Variants of a minibinder against a membrane-bound lysozyme inhibitor

The target was the membrane-bound lysozyme inhibitor of c-type lysozyme from Roseobacteraceae.

Target sequence: MKHSLLSLALTGASFCAFPVMANEITGAVLLTMISGQSYDCVQGQIPLEWHVSEISPDATTVGYTAVVRGKTVAAEYEITSNGRLSSDGYGAERIVEQNPDGSLTVTRADGKAMVCISR

Starting binder sequence: SEKDAMIRALKRTYEELQRTPPGSPEARKLKRQARNIIIFLLLFPDLTEADARLIEYIEQRVQ

Structure prediction before any mutation:
Amino acid sequence: MKHSLLSLALTGASFCAFPVMANEITGAVLLTMISGQSYDCVQGQIPLEWHVSEISPDATTVGYTAVVRGKTVAAEYEITSNGRLSSDGYGAERIVEQNPDGSLTVTRADGKAMVCISR
Amino acid sequence: SEKDAMIRALKRTYEELQRTPPGSPEARKLKRQARNIIIFLLLFPDLTEADARLIEYIEQRVQ
């Protein structure tokens, strides 16, 4: 089967996902890190201000305000069972990774990434 | 295109909102969904003038 390499690659990628723990932030660590924080973000060439609300200990959502293209929009992420941020309505889980320089990379399921620097 | 799919999703969400009792839990959920889609759309570099007008129209009504 020409697809046996794909199966091994997926298995190998699963084991290689262990290094993901060094970069990806989830769950309580993520919520603590972003609670009440503001970020200057860029996706492609488009700037977005991300202002995260205070997050209570039992929160199931993350409230925020985005300022993008001159508009201020209040929105929410849901917190999934994997401890990830998810958009209600459209989109999927976001993967949040902390970069070596301390910035965050927030990646959509389609691979588009937003890079955020704490203010 | 992904942008066009998201424009269609925004339209469907807003149309459903218009058929939903104001102030209901479902209306609040639909407004939340619309706001999420709007932020997503505002990050596309290829919005047309028609796209931008639609986004602005709906944004003002789902605050």

Every structure and outcome described here was predicted by computation, and none was measured in an experiment.

The first trial changed R to W at position 32 of the starting binder, and the predicted verdict for binding was impairment. Both side chains, on helix 2, lay against target E76, but only arginine formed a salt bridge with target D88. Binder Q33 and N36 also lost their hydrogen bonds to D88, although N36 found other partners. The bulky ring may have unsettled its neighbors, and the start remained the running best.

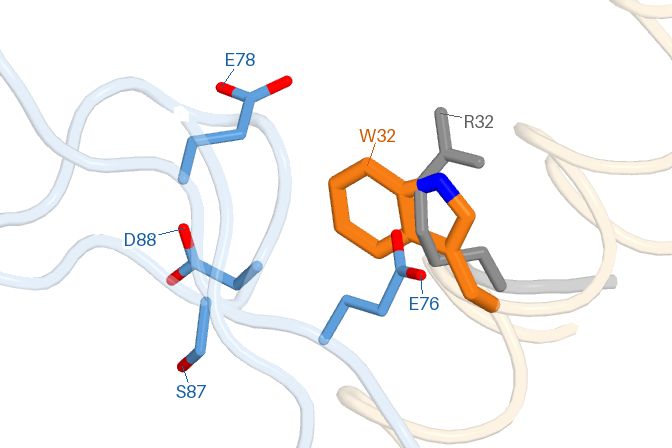
R to W at position 32, with the old side chain in gray, the new one in orange, and target E76, E78, S87 and D88 in blue. Each close-up shows one of several predicted models, with close polar atoms joined by dashes; only those that persist from model to model count as bonds in the text.

In terms of predicted binding, L to V at position 43 was a large step backward from the running best. This helix 2 leucine had rested against target Q43, I46 and L48. Valine, a carbon shorter, reached only Q43, and binder P45 also lost touch with target I46. In this background, the extra reach seemed important for covering a largely nonpolar patch.

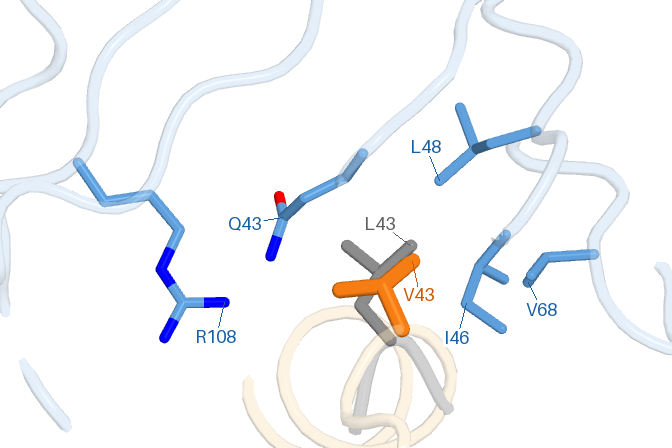
L to V at position 43, with target Q43, I46 and L48.

For the variant with L to S at position 42, the computed affinity declined sharply. From helix 2, leucine had nestled against target V68, R69 and K71, with a backbone hydrogen bond to R69. The variant could not be placed reliably on the target, so its contacts were unknown. Small, polar serine probably could not replace the lost nonpolar surface.

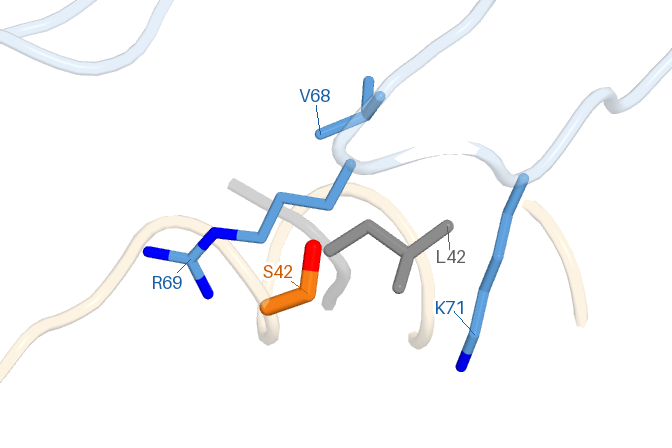
L to S at position 42, with target V68, R69 and K71.

When we introduced L to Y at position 47 and Q to E at position 63, what we saw was looser predicted binding. Both positions lay in binder loops. Tyrosine leaned on target R69, which leucine had only grazed, while glutamate lost glutamine's faint contact with target T72. These contacts did not explain the decline, and neither mutation could be singled out.

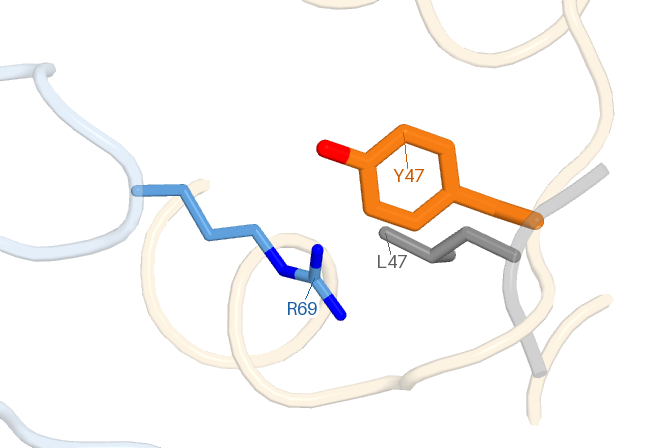
L to Y at position 47, with target R69.

With I to L at position 38, the modelled verdict for binding was essentially no change. The helix 2 isoleucine had just brushed target V73, and leucine made no lasting contact, although binder I55 now met target K71. A conservative swap at the edge of the interface apparently mattered little, and it was not kept.

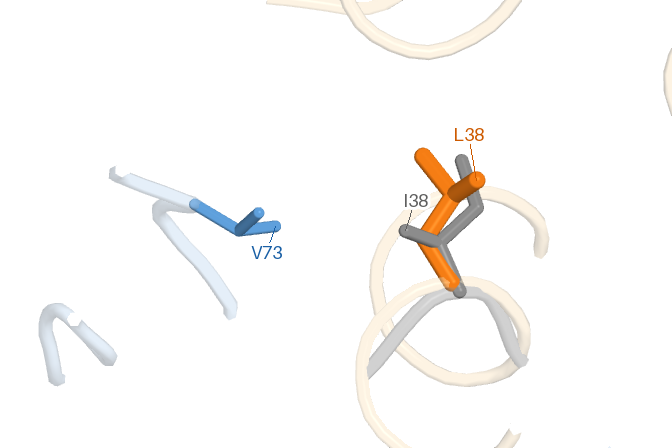
I to L at position 38, with target V73.

In terms of expected binding, L to Q at position 47 with E to W at position 56 fell far behind the running best. Loop position 47 skimmed target R69 with either side chain. On helix 3, tryptophan pressed against target K71, which glutamate had hardly reached. Removing a negative charge near that lysine might have contributed, but the contacts offered no clear account of so large a loss.

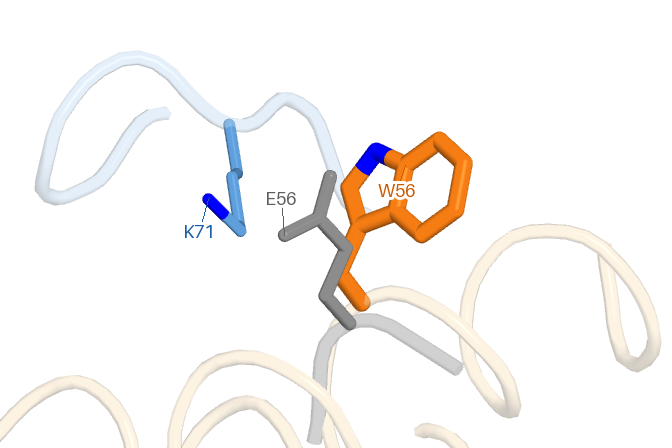
E to W at position 56, with target K71.

For the variant with N to V at position 36, the predicted affinity improved. On helix 2, asparagine had hydrogen-bonded to the backbone of target D88, whereas valine sat against target S87. Binder F44 gained contact with target K112, while binder Q33 lost its hydrogen bond to D88. A polar group must shed water to enter an interface, so a compact nonpolar side chain may have been the better bargain here. This variant became the running best.

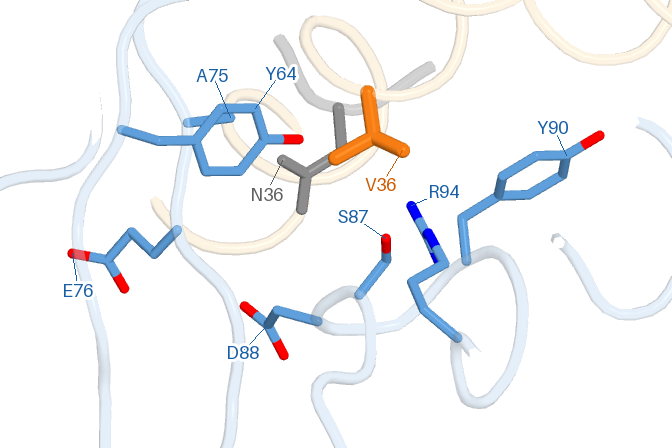
N to V at position 36, with target Y64, S87, D88 and Y90.

When we introduced L to V at position 43 into this new background, the prediction was looser binding. Valine touched target Q43 and I46 this time but still fell short of target L48, which leucine reached. Keeping I46 may have been why the penalty was milder than before. Leucine stayed.

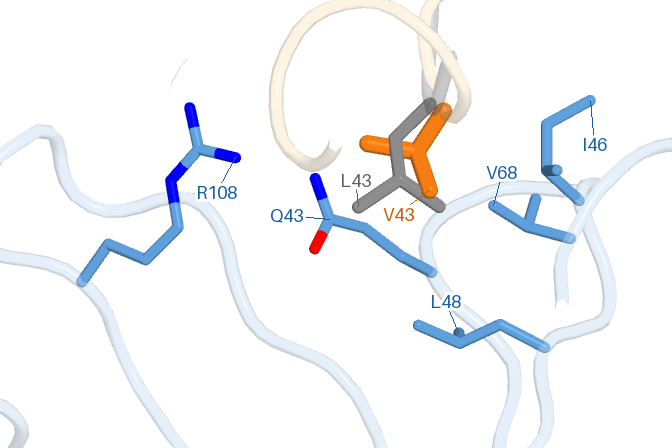
L to V at position 43, with target Q43, I46, L48 and V68.

Once E to L at position 59 was introduced, the computed verdict for binding was improvement. The helix 3 glutamate had made only glancing contact with target T72. Leucine settled against target K71 and V73, and binder Q63 gained a hydrogen bond to the backbone of target A74. Lysine has a hydrocarbon stem beneath its charged tip, and that stem together with V73 plausibly offered leucine a nonpolar resting place. The mutation was carried forward alongside V36.

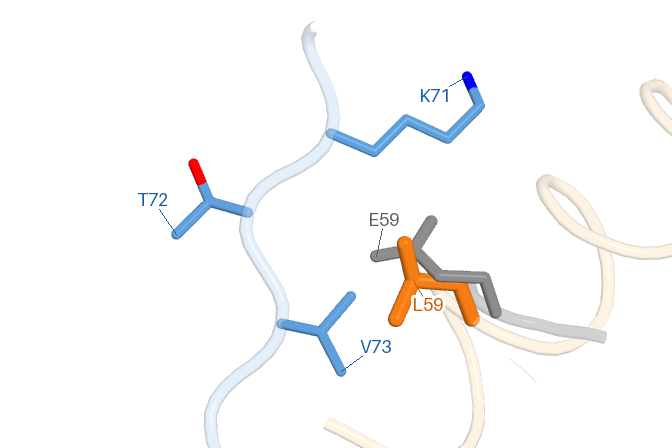
E to L at position 59, with target K71, T72 and V73.

In terms of predicted binding, I to T at position 39 with L to M at position 59 was a major step backward. On helix 2, isoleucine had spanned target Y64, A66 and V73, of which threonine kept only V73. Methionine preserved the contacts with target K71 and V73, though binder Q63 lost its hydrogen bond. The smaller, more polar threonine looked the likelier cause, but it was not tested alone.

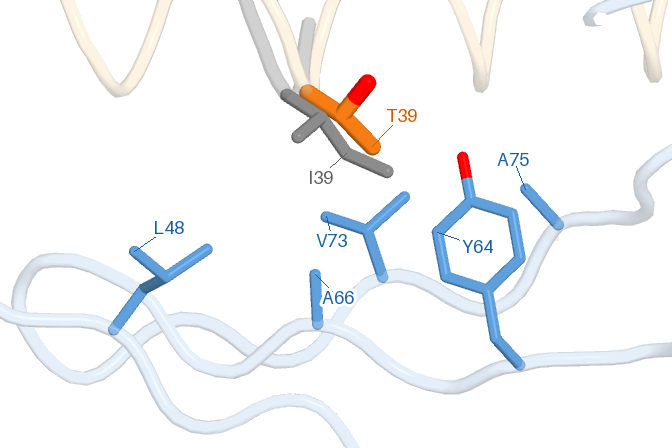
I to T at position 39, with target Y64, A66 and V73.

For the variant with M to H at position 6, the modelled affinity held steady. In the running best, this helix 1 methionine scarcely met target Y90. Histidine both lay against that tyrosine and hydrogen-bonded to it, and binder A9 made contact with it too. The added contacts brought no clear benefit, so the running best was unchanged.

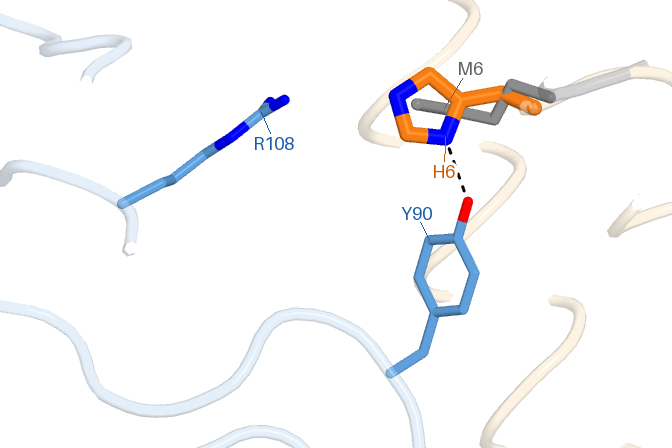
M to H at position 6, with target Y90 and R108.

When we introduced L to F at position 42 and E to M at position 56, we saw steady predicted binding. Phenylalanine retained leucine's contacts with target V68, R69 and K71, including the backbone hydrogen bond, suggesting that another large nonpolar residue could serve. Binder E56 formed a salt bridge with K71 in the running best, and methionine replaced that with packing. Neither mutation was kept.

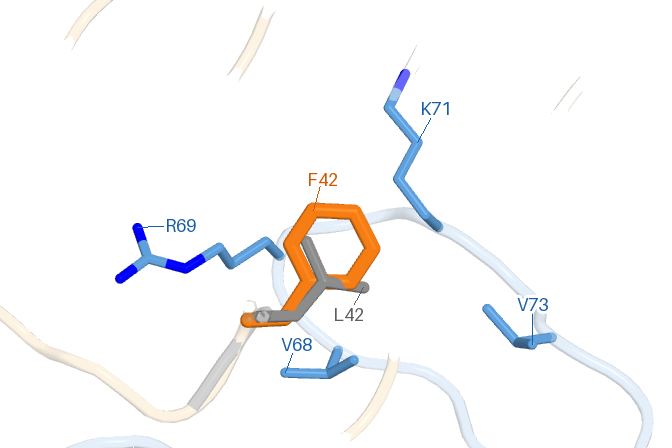
L to F at position 42, with target V68, R69 and K71.

With M to H at position 6 and R to N at position 32 together, the predicted verdict for binding was improvement. Histidine again packed against and hydrogen-bonded to target Y90, which binder A9 and Q33 now also touched. Asparagine gave up arginine's salt bridge with target D88 to lie against target E76 and hydrogen-bond to its backbone, a role well suited to a short amide. Since histidine alone had been neutral, the gain appeared to need asparagine, either by itself or in cooperation with H6. Both entered the running best.

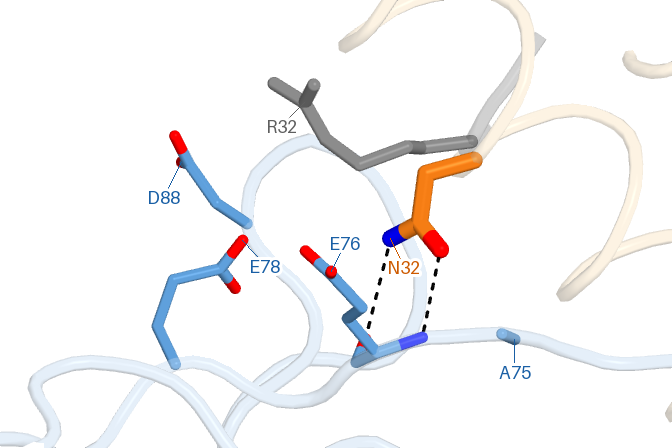
R to N at position 32, with target A75, E76 and D88.

In terms of computed binding, A to L at position 9 with L to V at position 43 was neither a gain nor a loss. On helix 1, leucine met target Y90 as alanine had. Valine kept target Q43 and I46 but lost L48 and V68. The larger residue at position 9 may have offset that loss, or this background may have been more forgiving. The pair was not retained.

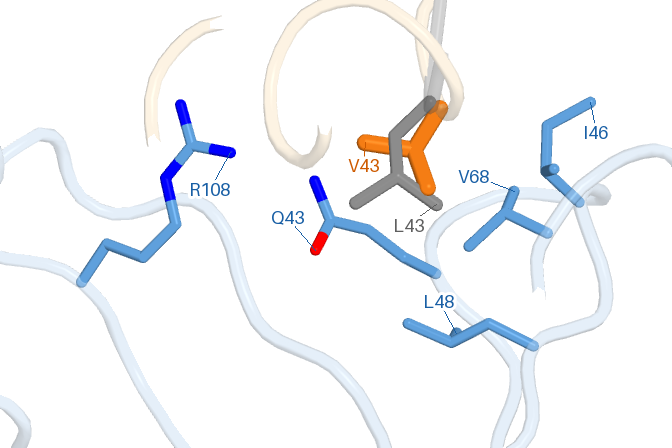
L to V at position 43, with target Q43, I46, L48 and V68.

For the variant with N to Y at position 32 and I to T at position 39, the expected affinity declined. Tyrosine rested on target A75 and E76 without asparagine's hydrogen bond. Threonine lost target Y64 and only grazed A66 and V73. Both variants containing T39 had thus lost packing and fared poorly, which suggested a preference for isoleucine, although each carried a second mutation.

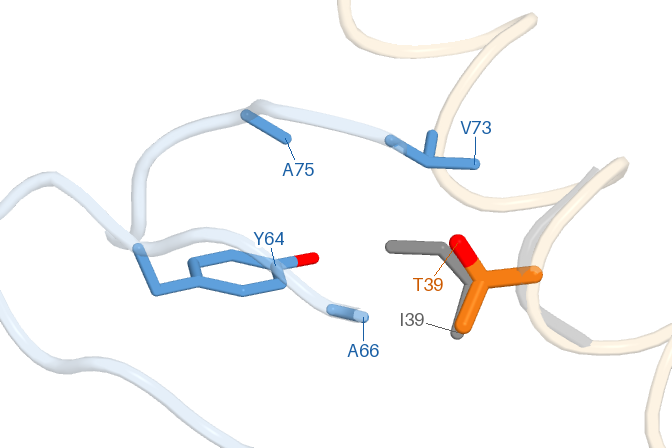
I to T at position 39, with target Y64, A66, V73 and A75.

When we introduced N to L at position 32 and Q to A at position 63, modelled binding stayed about level. Leucine lay against target A75 and E76, alanine had no stable partner, and both old side chains' hydrogen bonds to the target backbone disappeared. Binder R28 gained a salt bridge with target E76, and binder R35 a hydrogen bond to the backbone of target A74, perhaps compensating. The running best stood.

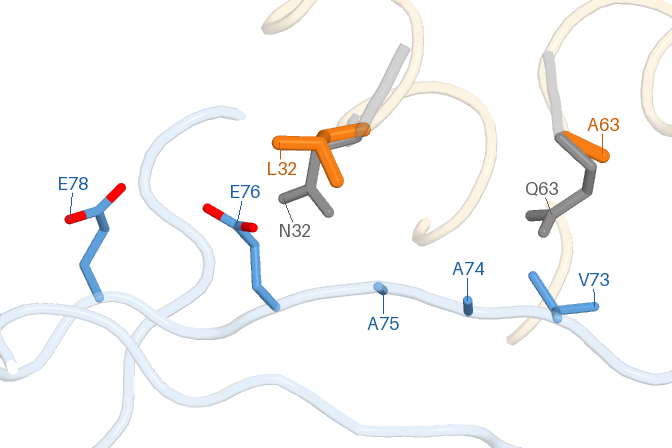
N to L at position 32 and Q to A at position 63, with target A74, A75 and E76.

With L to Q at position 43 and F to A at position 44, the predicted verdict for binding was no appreciable change. The new glutamine reached target Q43 and L48 but not I46 or V68. In the adjoining binder loop, alanine lost phenylalanine's contact with target K112 and the backbone hydrogen bond to target R69. Binder E2 no longer sat close to the like charge of target D110, and binder L47 met R69, which may have balanced the losses. Neither mutation was carried forward.

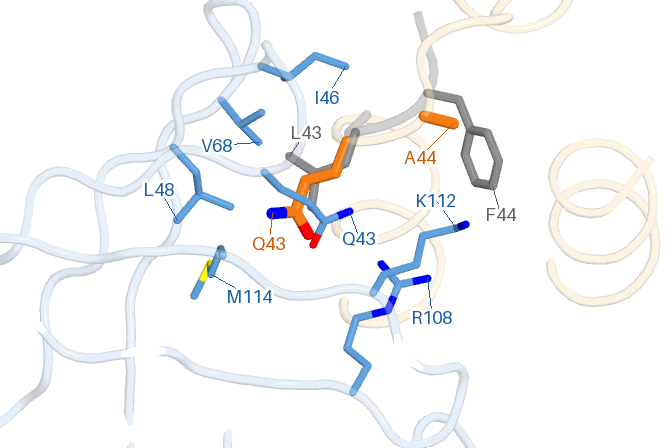
L to Q at position 43 and F to A at position 44, with target Q43, I46, L48 and K112.

The best design overall combined M to H at position 6, R to N at position 32, N to V at position 36 and E to L at position 59. Its predicted binding was far better than that of the start, and its interface was modelled with confidence.

Final binder sequence: SEKDAHIRALKRTYEELQRTPPGSPEARKLKNQARVIIIFLLLFPDLTEADARLIEYILQRVQ

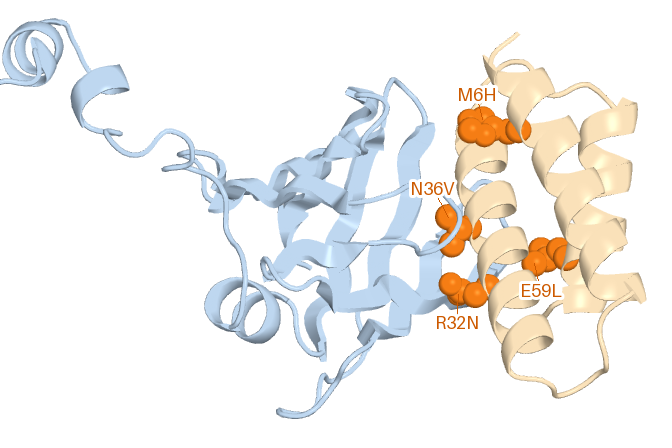
The whole final complex, with the target in pale blue, the binder in pale orange and the side chains that differ from the start as orange spheres.

The predictions favored a largely nonpolar face on binder helix 2, with I39 against target Y64, A66 and V73, and a large hydrophobic residue at position 42 against target V68 and K71. Leucine was the safest choice at position 43, beside target I46 and L48, though valine and glutamine were tolerated in particular pairs. Binder I37 and F40 lay against target Y90 but were never varied.

Around that core, the predictions favored compact valine at position 36 beside target S87, leucine at 59 against target K71 and V73, and asparagine at 32 bonding to the backbone of target E76, accompanied by histidine at 6 on target Y90. They argued against serine at 42 and tryptophan at 32 and, on evidence from paired mutations only, against threonine at 39, tyrosine at 32, tryptophan at 56, glutamate at 63 and replacing binder L47.